An antibody against this archaeal HicA family toxin, part of a type II toxin-antitoxin system, must engage a small protein in which charged and nonpolar side chains lie close together. Covering nonpolar surface is generally favorable, but burying a neighboring charge is costly unless a polar partner replaces the water it loses.

The target sequence is: MKLPQVSSHTLIKKFKRIGYQDAPFQGKGSHVALFKDADGTKLLVIIPKRDPIPIGTLMSIMKQARMERDEFYLFLTS

The heavy and light variable domains of the starting Fv are: VH: QVQLVQSGAEVKKPGASVKVSCKAFGVTFGADYFHWVRQAPGQGLEWVGWIDFFKGETNYAQKFQGRVTMTRDTSISTAYMELSRLRSDDTAVYYCARAFGNVRTLLIWGQGTMVTVSS VL: DIQMTQSPSSVSASVGDRVTIACRASESIEQPLNWYQQRPGKAPQLLIYAAKNLRSGVPSRFSGSGSGTDFTLTINSLQPEDFATYYCQQGYDEPVTFGGGTKLEIK

The two are predicted to dock like this:
């Protein structure tokens, strides 16, 4: 199973749809930081403003969001 | 890894109600949809509905509208399905199943709860 | 509502055989066609999602194909543990609907 390509804009929208918000502090430029408090666990994902997002970066984002491979694939393709 | 453990078997009389619980073990992240699916003895799978575990929103199959109520308690990671005005054709195994986000793919299933409705 | 028609309703096969199970949707459902395996007395388990993607840990002898309305599940080189009932399910729209099931019996 191969993760699909996704744009940074699309990925940001998908994370916001599941309750992530812009982090209280955003640096300038090349990345977007998204934050969520999930049942007392604080989650932070860092998404580069780069299209297409490299597969290694997608895997890192998946781990930051604490999603399993099948879950992340379903999330990306929903 | 999330695991779903359901409450034990129930025997009910027609006209009664039953409330089945589904406890998630493991940390749940994101917006989870908990589906309920039932299976009458020797029959196929029938969708009852889902609850958005994060928001508490529900969606019920039309057949169950007015008889089913799905709730959840986020403090104990537990989803519930209550079915009222039971009749003999409600006899089935009731499964809870987790779908991640807005996807209708039932990734993880509970062990099932047998509900028997007999006079 | 999207109706899922599954065939055959049952099949008897030997270890090592190739088995194909069909599922047809009453209207086009793009990709979200899922396959579940249910062993006797157990809960269903997700086998294939989005028509062709094997869930992690599912043996490579399982494969799925199709799009639109016509989908298939194929088991190459059937094993004794594959004795189960298989269900297709569309996730395109609500209400969520399942095929009637295919009971696979090992000769």
């Amino acid at each position: 199973m191969k993760l699909p390509q996704v744009s940074s804009h699309t990925l940001i929208k998908k994370f916001k749809r599941i309750g992530y918000q812009d982090a209280p502090f955003q640096g300038k430029g090349s990345h977007v930081a998204l934050f969520k408090d999930a049942d007392g666990t604080k989650l932070l994902v860092i998404i580069p403003k780069r299209d297409p997002i490299p597969i290694g970066t997608l895997m890192s984002i998946m781990k930051q969001a604490r999603m399993e491979r099948d879950e992340f694939y379903l999330f990306l393709t929903s | 890894q999330v695991q779903l453990v359901q409450s034990g078997a129930e025997v009910k009389k027609p006209g009664a109600s039953v409330k089945v619980s589904c406890k998630a073990f493991g940390v749940t992240f994101g917006a989870d949809y908990f589906h309920w699916v039932r299976q009458a003895p020797g029959q196929g799978l029938e969708w009852v509905g889902w609850i958005d575990f994060f928001k508490g929103e529900t969606n019920y199959a039309q057949k169950f509208q007015g008889r089913v109520t799905m709730t959840r308690d986020t403090s104990i990671s537990t989803a519930y399905m209550e079915l009222s005005r039971l009749r003999s054709d409600d006899t089935a195994v009731y499964y809870c199943a987790r779908a991640f986000g807005n996807v209708r793919t039932l990734l993880i299933w509970g062990q099932g709860t047998m509900v028997t409705v007999s006079s | 509502d999207i109706q899922m028609t599954q065939s055959p309703s049952s099949v008897s096969a030997s270890v090592g055989d190739r088995v194909t199970i069909a599922c047809r949707a009453s209207e086009s459902i793009e990709q979200p066609l899922n396959w579940y395996q249910q062993r006797p007395g157990k809960a269903p388990q997700l086998l294939i999602y989005a028509a062709k993607n094997l869930r992690s840990g599912v043996p490579s002898r399982f494969s799925g194909s199709g799009s639109g309305t016509d989908f298939t599940l194929t088991i190459n080189s059937l094993q004794p543990e594959d004795f189960a009932t298989y269900y297709c399910q569309q996730g395109y729209d609500e209400p969520v609907t399942f095929g009637g099931g295919t009971k696979l019996e090992i000769k």

All structures and outcomes here are computed, and none has been confirmed by experiment. Numbering is sequential along each chain and follows no antibody scheme. Antibody residues are marked heavy or light. Each candidate is compared with the working design, the best so far. Initially this is the starting Fv, which has no reliable placement on the target, so its contacts cannot be assigned.

Candidate 1 combines heavy F29W/T105G, in CDR-H1 and CDR-H3, with light S56T in CDR-L2. The set is predicted to be deleterious and is dropped. It enlarges an aromatic ring, removes a side chain and adds a methyl group, but placement stays uncertain and no contact explains the loss.

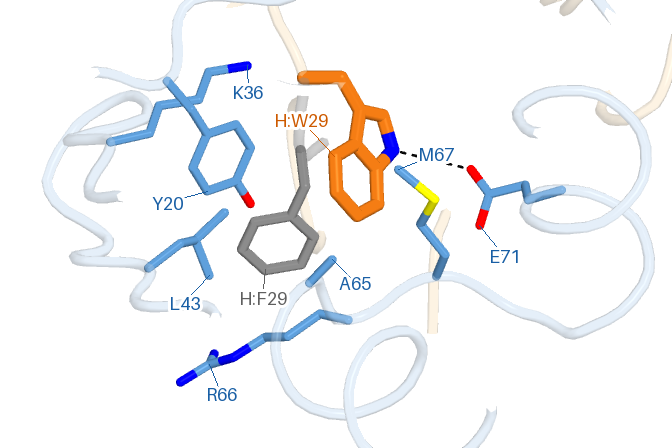
Heavy F29W is shown with target residues including K36, L43 and M67; in close-ups, the old side chain is gray, the new one orange and the target's residues blue. Only one of the repeated predictions is pictured each time, with dashes for its possible hydrogen bonds; the description keeps to bonds found in a majority of the models.

Candidate 2 carries heavy R98Q alone, replacing a positive charge at the base of CDR-H3 with an uncharged amide. The swap is predicted to be neutral and is not kept. With neither version reliably docked, this says little about what arginine could contribute to a formed interface.

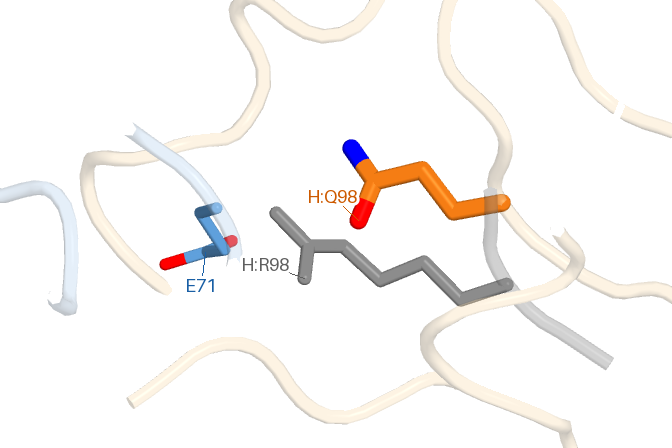
Heavy R98Q is shown with target E71.

In candidate 3, heavy F29W accompanies light Y49F/R55Y, which removes a framework hydroxyl and puts an aromatic ring in place of a CDR-L2 charge. The predicted effect is deleterious, and the pose remains unresolved. Both candidates containing heavy W29 have lost ground, although neither isolates it.

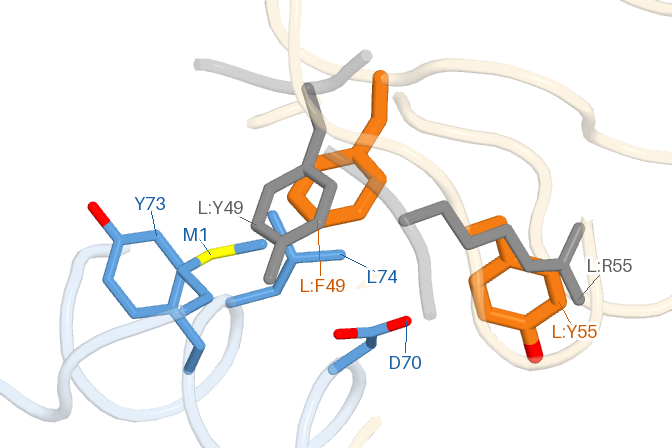
Light Y49F/R55Y is shown with target M1, D70, Y73 and L74.

Candidate 4 changes the same light positions through Y49I/R55N, giving a branched aliphatic side chain and a short amide. This pair is predicted to be deleterious. Losing the ring or the charge could matter, but there is no dependable structure to distinguish them.

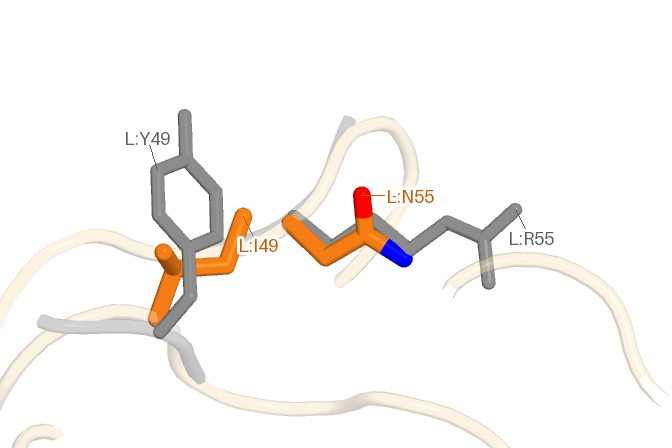
Light Y49I/R55N is shown with the old binder laid onto the new pose and no target residue near enough to draw.

Candidate 5 isolates light R55Y. Its predicted effect is neutral, so the arginine stays, and docking is still uncertain. The result suggests that the loss in candidate 3 involves heavy F29W or light Y49F, alone or in combination with the other swaps.

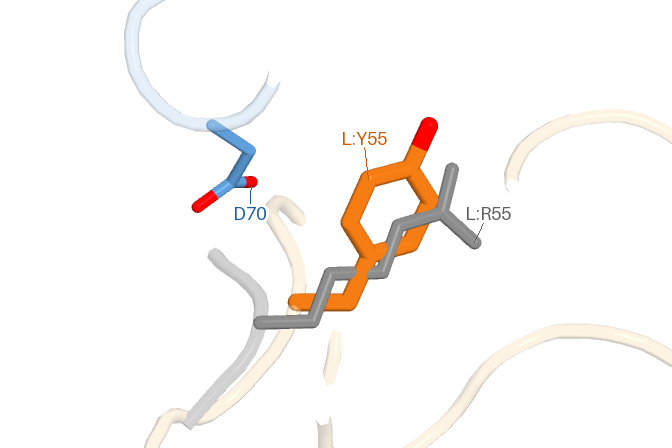
Light R55Y appears with target D70.

Candidate 6 joins heavy R98D/T105S to light R55H, reversing one charge, trimming a methyl group and largely removing another charge. Together they are predicted to be deleterious. A less positive binder might suit acidic target residues poorly, though no reliable contacts support that reading.

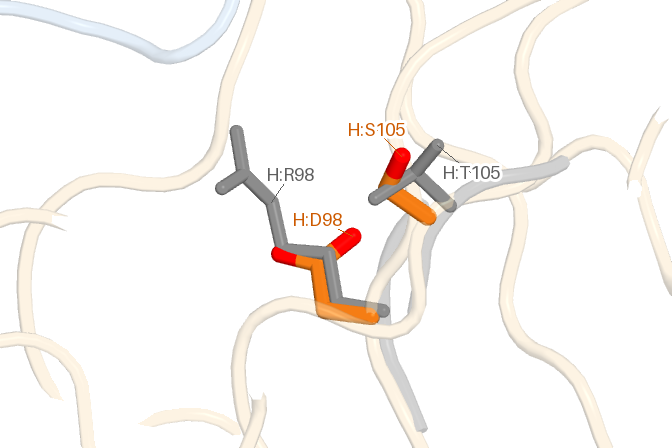
Heavy R98D/T105S is shown with the old binder laid onto the new pose and no target residue within drawing range.

Candidate 7 makes the single swap heavy T105M, exchanging a short, branched, polar side chain for a long, flexible, nonpolar one. It is predicted to be deleterious, leaving the starting Fv as the working design. No trustworthy pose explains why, but added hydrophobicity here is apparently insufficient by itself.

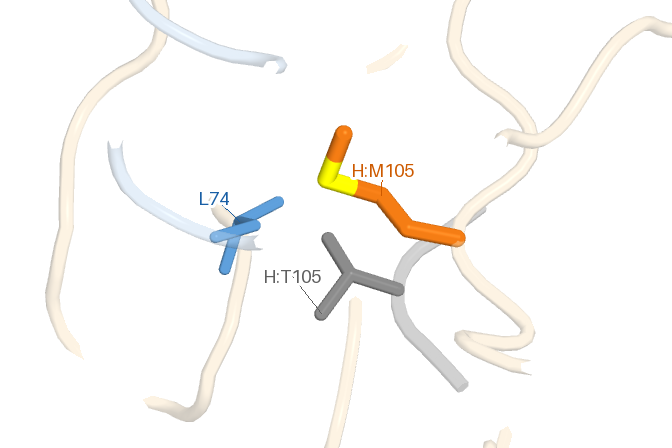
Heavy T105M appears with target L74.

Candidate 8 pairs heavy A31L in CDR-H1 with light L54N in CDR-L2, replacing residues that have no assignable contacts. The pair is predicted to be beneficial and becomes the working design. The antibody now adopts a defined pose, with heavy L31 resting against target I18 and light N54 grazing target R69 and D70. Leucine plausibly reaches a nonpolar helix surface that alanine is too short to cover, although the contributions of the swaps are not separated.

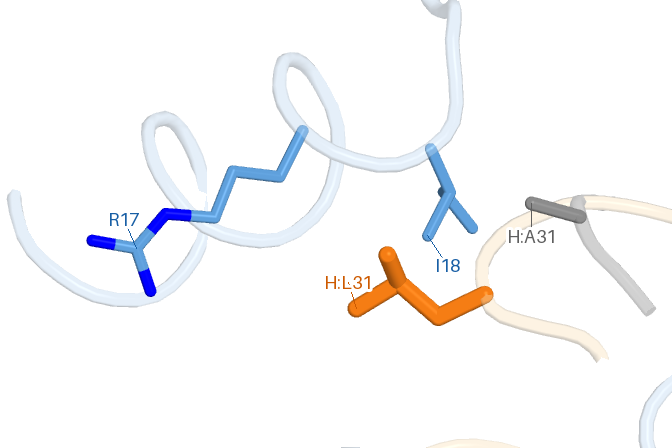
Heavy A31L is shown with target R17 and I18.

Candidate 9 introduces heavy T105I, where the threonine lies against target L74. This swap is predicted to be beneficial and is carried forward. Isoleucine makes only glancing contact with that leucine, so closer packing does not explain the gain. It keeps the beta branching of threonine, which glycine, serine and methionine lack, and may help shape CDR-H3. Those earlier swaps, however, belong to a background with no settled pose.

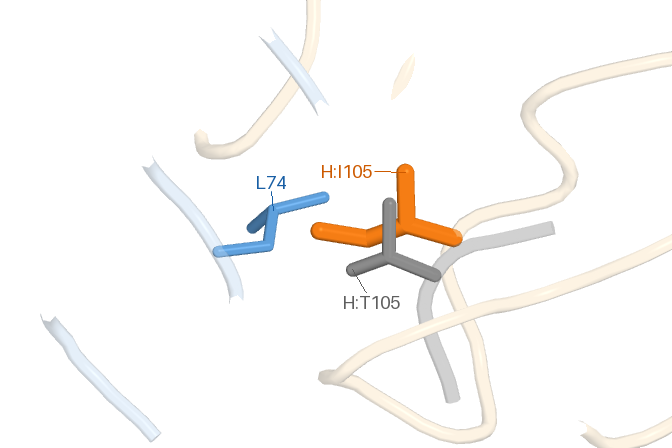
Heavy T105I is drawn with target L74.

Candidate 10 carries heavy R98Y/F100H in CDR-H3. In the working design, heavy R98 forms a salt bridge with target E71, while heavy F100 sits against target M67, E71 and F75. The prediction is strongly deleterious, and the defined pose is lost. Tyrosine cannot supply the positive charge, and histidine is smaller and more polar than phenylalanine, so either swap could be responsible.

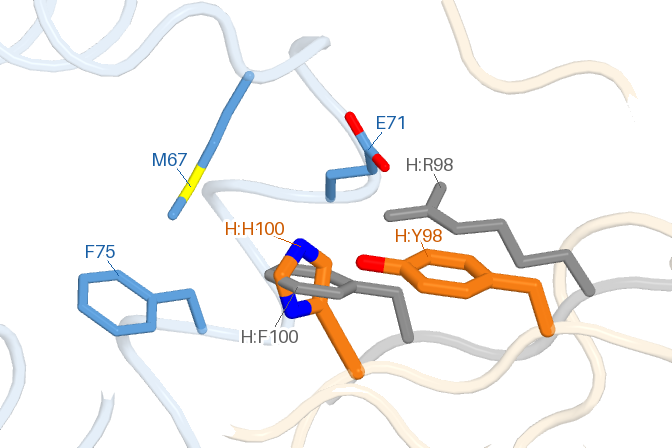
Heavy R98Y/F100H is shown with target M67, E71 and F75.

Candidate 11 combines heavy G30A with light Y49M. The glycine brushes target I18, whereas the tyrosine lies across target M1, D70, Y73 and L74 and hydrogen bonds to D70. The combination is predicted to be strongly deleterious, with no reliable placement. Methionine offers neither a flat ring nor a hydroxyl, which may account for the loss. Alanine could also restrict a CDR-H1 conformation that glycine permits.

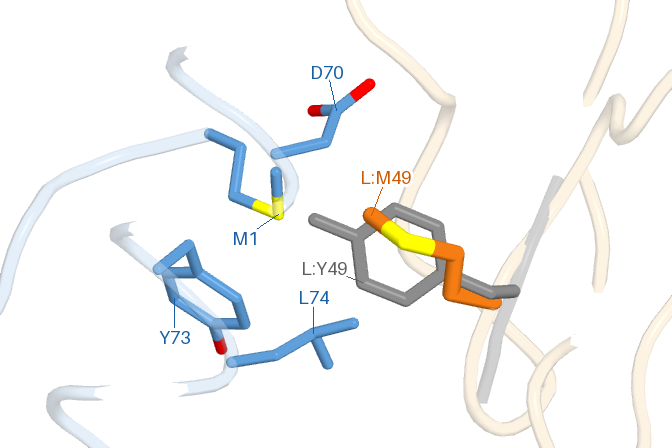
Light Y49M is shown with target M1, D70, Y73 and L74.

In candidate 12, heavy L31D/G101I replaces the leucine that meets target I18 and a CDR-H3 glycine that skims target L74 and S78. A large deleterious effect is predicted, and new contacts cannot be assigned. Aspartate would bring a charge to a nonpolar partner, while isoleucine may crowd a space occupied only by backbone. The pair does not reveal which matters more.

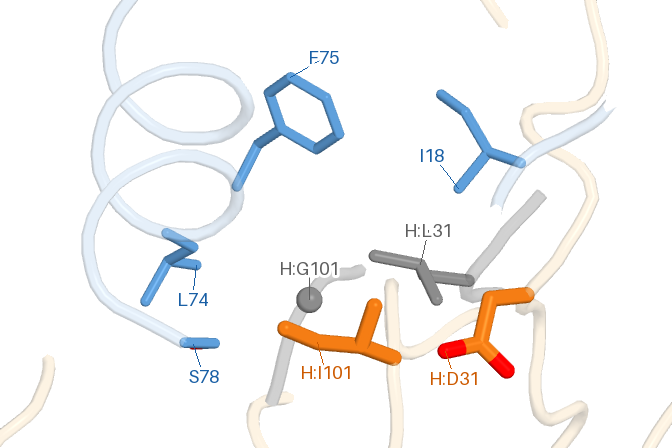
Heavy L31D/G101I appears with target I18, L74, F75 and S78.

Candidate 13 alters CDR-L2 through light N53I/N54L/R55K. Beforehand, light N53 has no consistent partner, light N54 lies at the edge of target D70, and light R55 presses against that aspartate in a salt bridge. The set is predicted to be beneficial and becomes the working design, restoring the original leucine at light position 54. Light I53 now nestles against target M1 and Y73, light L54 grazes target M1 and D70, and light K55 keeps only marginal contact with D70. The added nonpolar packing may outweigh the lost salt bridge, but no swap can be credited individually.

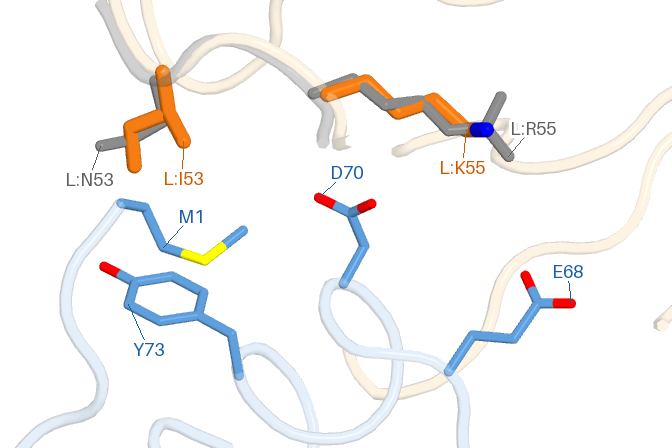
Light N53I/R55K is shown with target M1, E68, D70 and Y73.

Candidate 14 makes heavy F100L alone, replacing a ring that now contacts target M67 and E71. The swap is predicted to be strongly deleterious, and the antibody no longer docks reliably. Because leucine is also nonpolar, the position probably depends on the size and flat shape of phenylalanine. The earlier result with histidine is consistent with a need for a ring that is also hydrophobic.

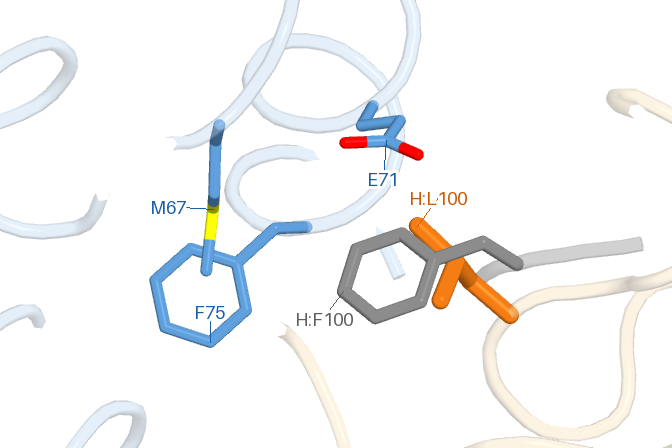
Heavy F100L is drawn with target M67, E71 and F75.

Candidate 15 carries heavy G30S/F100L/L107F. The glycine sits at the fringe of target I18, the phenylalanine meets target M67 and E71, and the CDR-H3 leucine leans on target L74. The predicted outcome is strongly deleterious, without a dependable pose. Heavy F100L produces a large loss by itself, so the accompanying swaps can only be said not to rescue it.

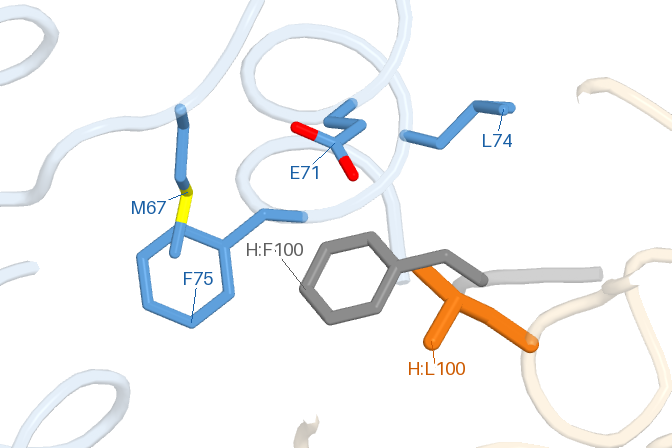
Heavy F100L is shown with target M67, E71, L74 and F75, with the variant laid onto the earlier design's pose.

Candidate 16 introduces heavy L31V/R98K/F100G. The old residues respectively cover target I18, pair with target E71, and lie against target M67 and E71. These swaps are predicted to be strongly deleterious and leave the placement uncertain. Removing the phenyl ring is a likely cause, given the effect of heavy F100L. Valine stays nonpolar and lysine stays positive, but whether their shorter reach is tolerated remains unresolved.

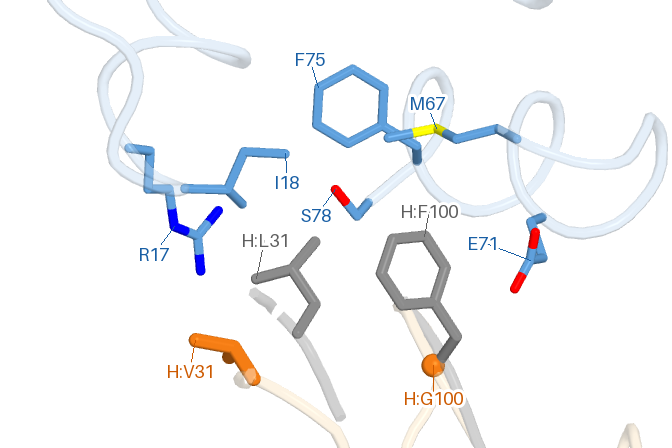
Heavy L31V/F100G is shown on the earlier design's pose, with target residues including I18, M67, E71 and F75.

Candidate 17 joins heavy T28V/L31I in CDR-H1 to light D93S in CDR-L3. Heavy T28 hydrogen bonds to the backbone of target A65, heavy L31 contacts target I18, and light D93 has no persistent partner. The combination is predicted to be beneficial and is retained. Heavy V28 gives up the hydrogen bond and settles against target L43 on a strand, heavy I31 preserves the contact with I18, and light S93 remains unengaged. Better nonpolar fit along CDR-H1 is a plausible explanation, although removing a negative charge could also help indirectly.

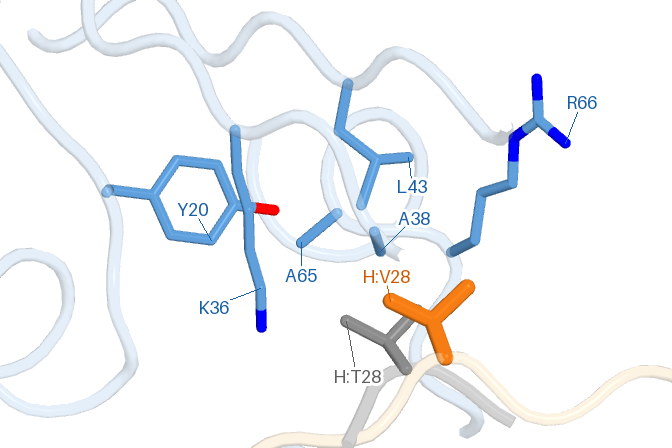
Heavy T28V appears with target residues including K36, A38, L43 and A65.

Candidate 18 combines heavy R98Y with light Y49M/S56D. Heavy R98 pairs with target E71, and light Y49 covers target D70, Y73 and L74 while hydrogen bonding to D70. Light S56 also hydrogen bonds to that aspartate, partly through backbone. The set is predicted to be strongly deleterious and is discarded, with no credible pose remaining. It removes polar partners of both target acids and would put a carboxylate beside D70, so poor charge complementarity is a likely contributor, though the individual effects are unknown.

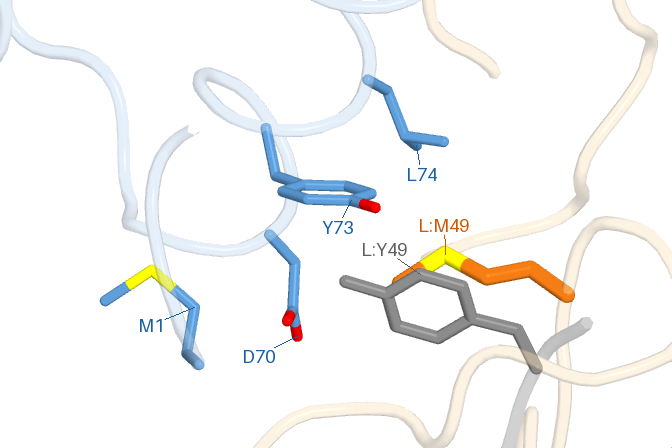
Light Y49M is drawn with target M1, D70, Y73 and L74.

The best design overall is candidate 17, which differs from the start by heavy T28V/A31I/T105I and light N53I/R55K/D93S. Together these swaps are predicted to be strongly beneficial relative to the starting Fv, and the interface is modelled with confidence.

Its sequences are: VH: QVQLVQSGAEVKKPGASVKVSCKAFGVVFGIDYFHWVRQAPGQGLEWVGWIDFFKGETNYAQKFQGRVTMTRDTSISTAYMELSRLRSDDTAVYYCARAFGNVRILLIWGQGTMVTVSS VL: DIQMTQSPSSVSASVGDRVTIACRASESIEQPLNWYQQRPGKAPQLLIYAAKILKSGVPSRFSGSGSGTDFTLTINSLQPEDFATYYCQQGYSEPVTFGGGTKLEIK

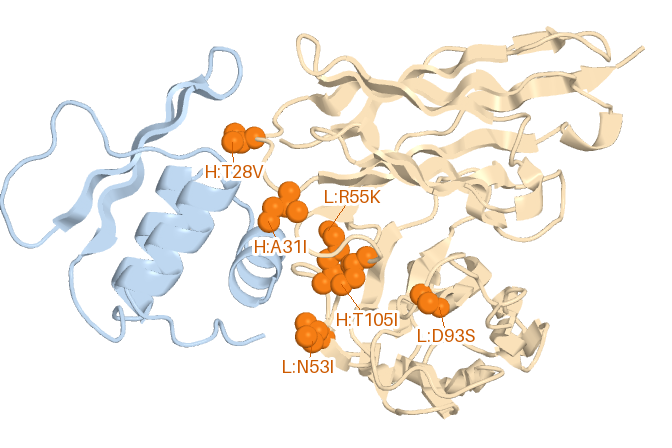
The whole final complex is shown with the target pale blue, the binder pale orange and the side chains that differ from the start as orange spheres.

The predictions favor a binder that meets the acidic residues of the target helix with polar partners while covering the nonpolar surface around them. Heavy R98 supplies a positive charge for target E71, and light Y49 and S56 supply hydrogen bonds for target D70. The ring of light Y49 also spans target Y73 and L74. Heavy F100, against target M67 and E71, has the clearest individual support, since even leucine substitutes poorly.

Around this center, the favored side chains are branched and aliphatic: heavy V28 at target L43, heavy I31 or L31 at target I18, heavy L107 at target L74, and light I53 at target M1 and Y73. Isoleucine is also preferred at heavy position 105 despite little direct contact, and heavy F29 adds a backbone hydrogen bond with target K36.

The predictions argue against giving up the phenyl ring at heavy position 100. With less certainty, because the swaps occur in groups, they also disfavor removing the charge of heavy R98, replacing light Y49, enlarging heavy F29, G30 or G101, and placing an acidic side chain against target I18 or beside target D70.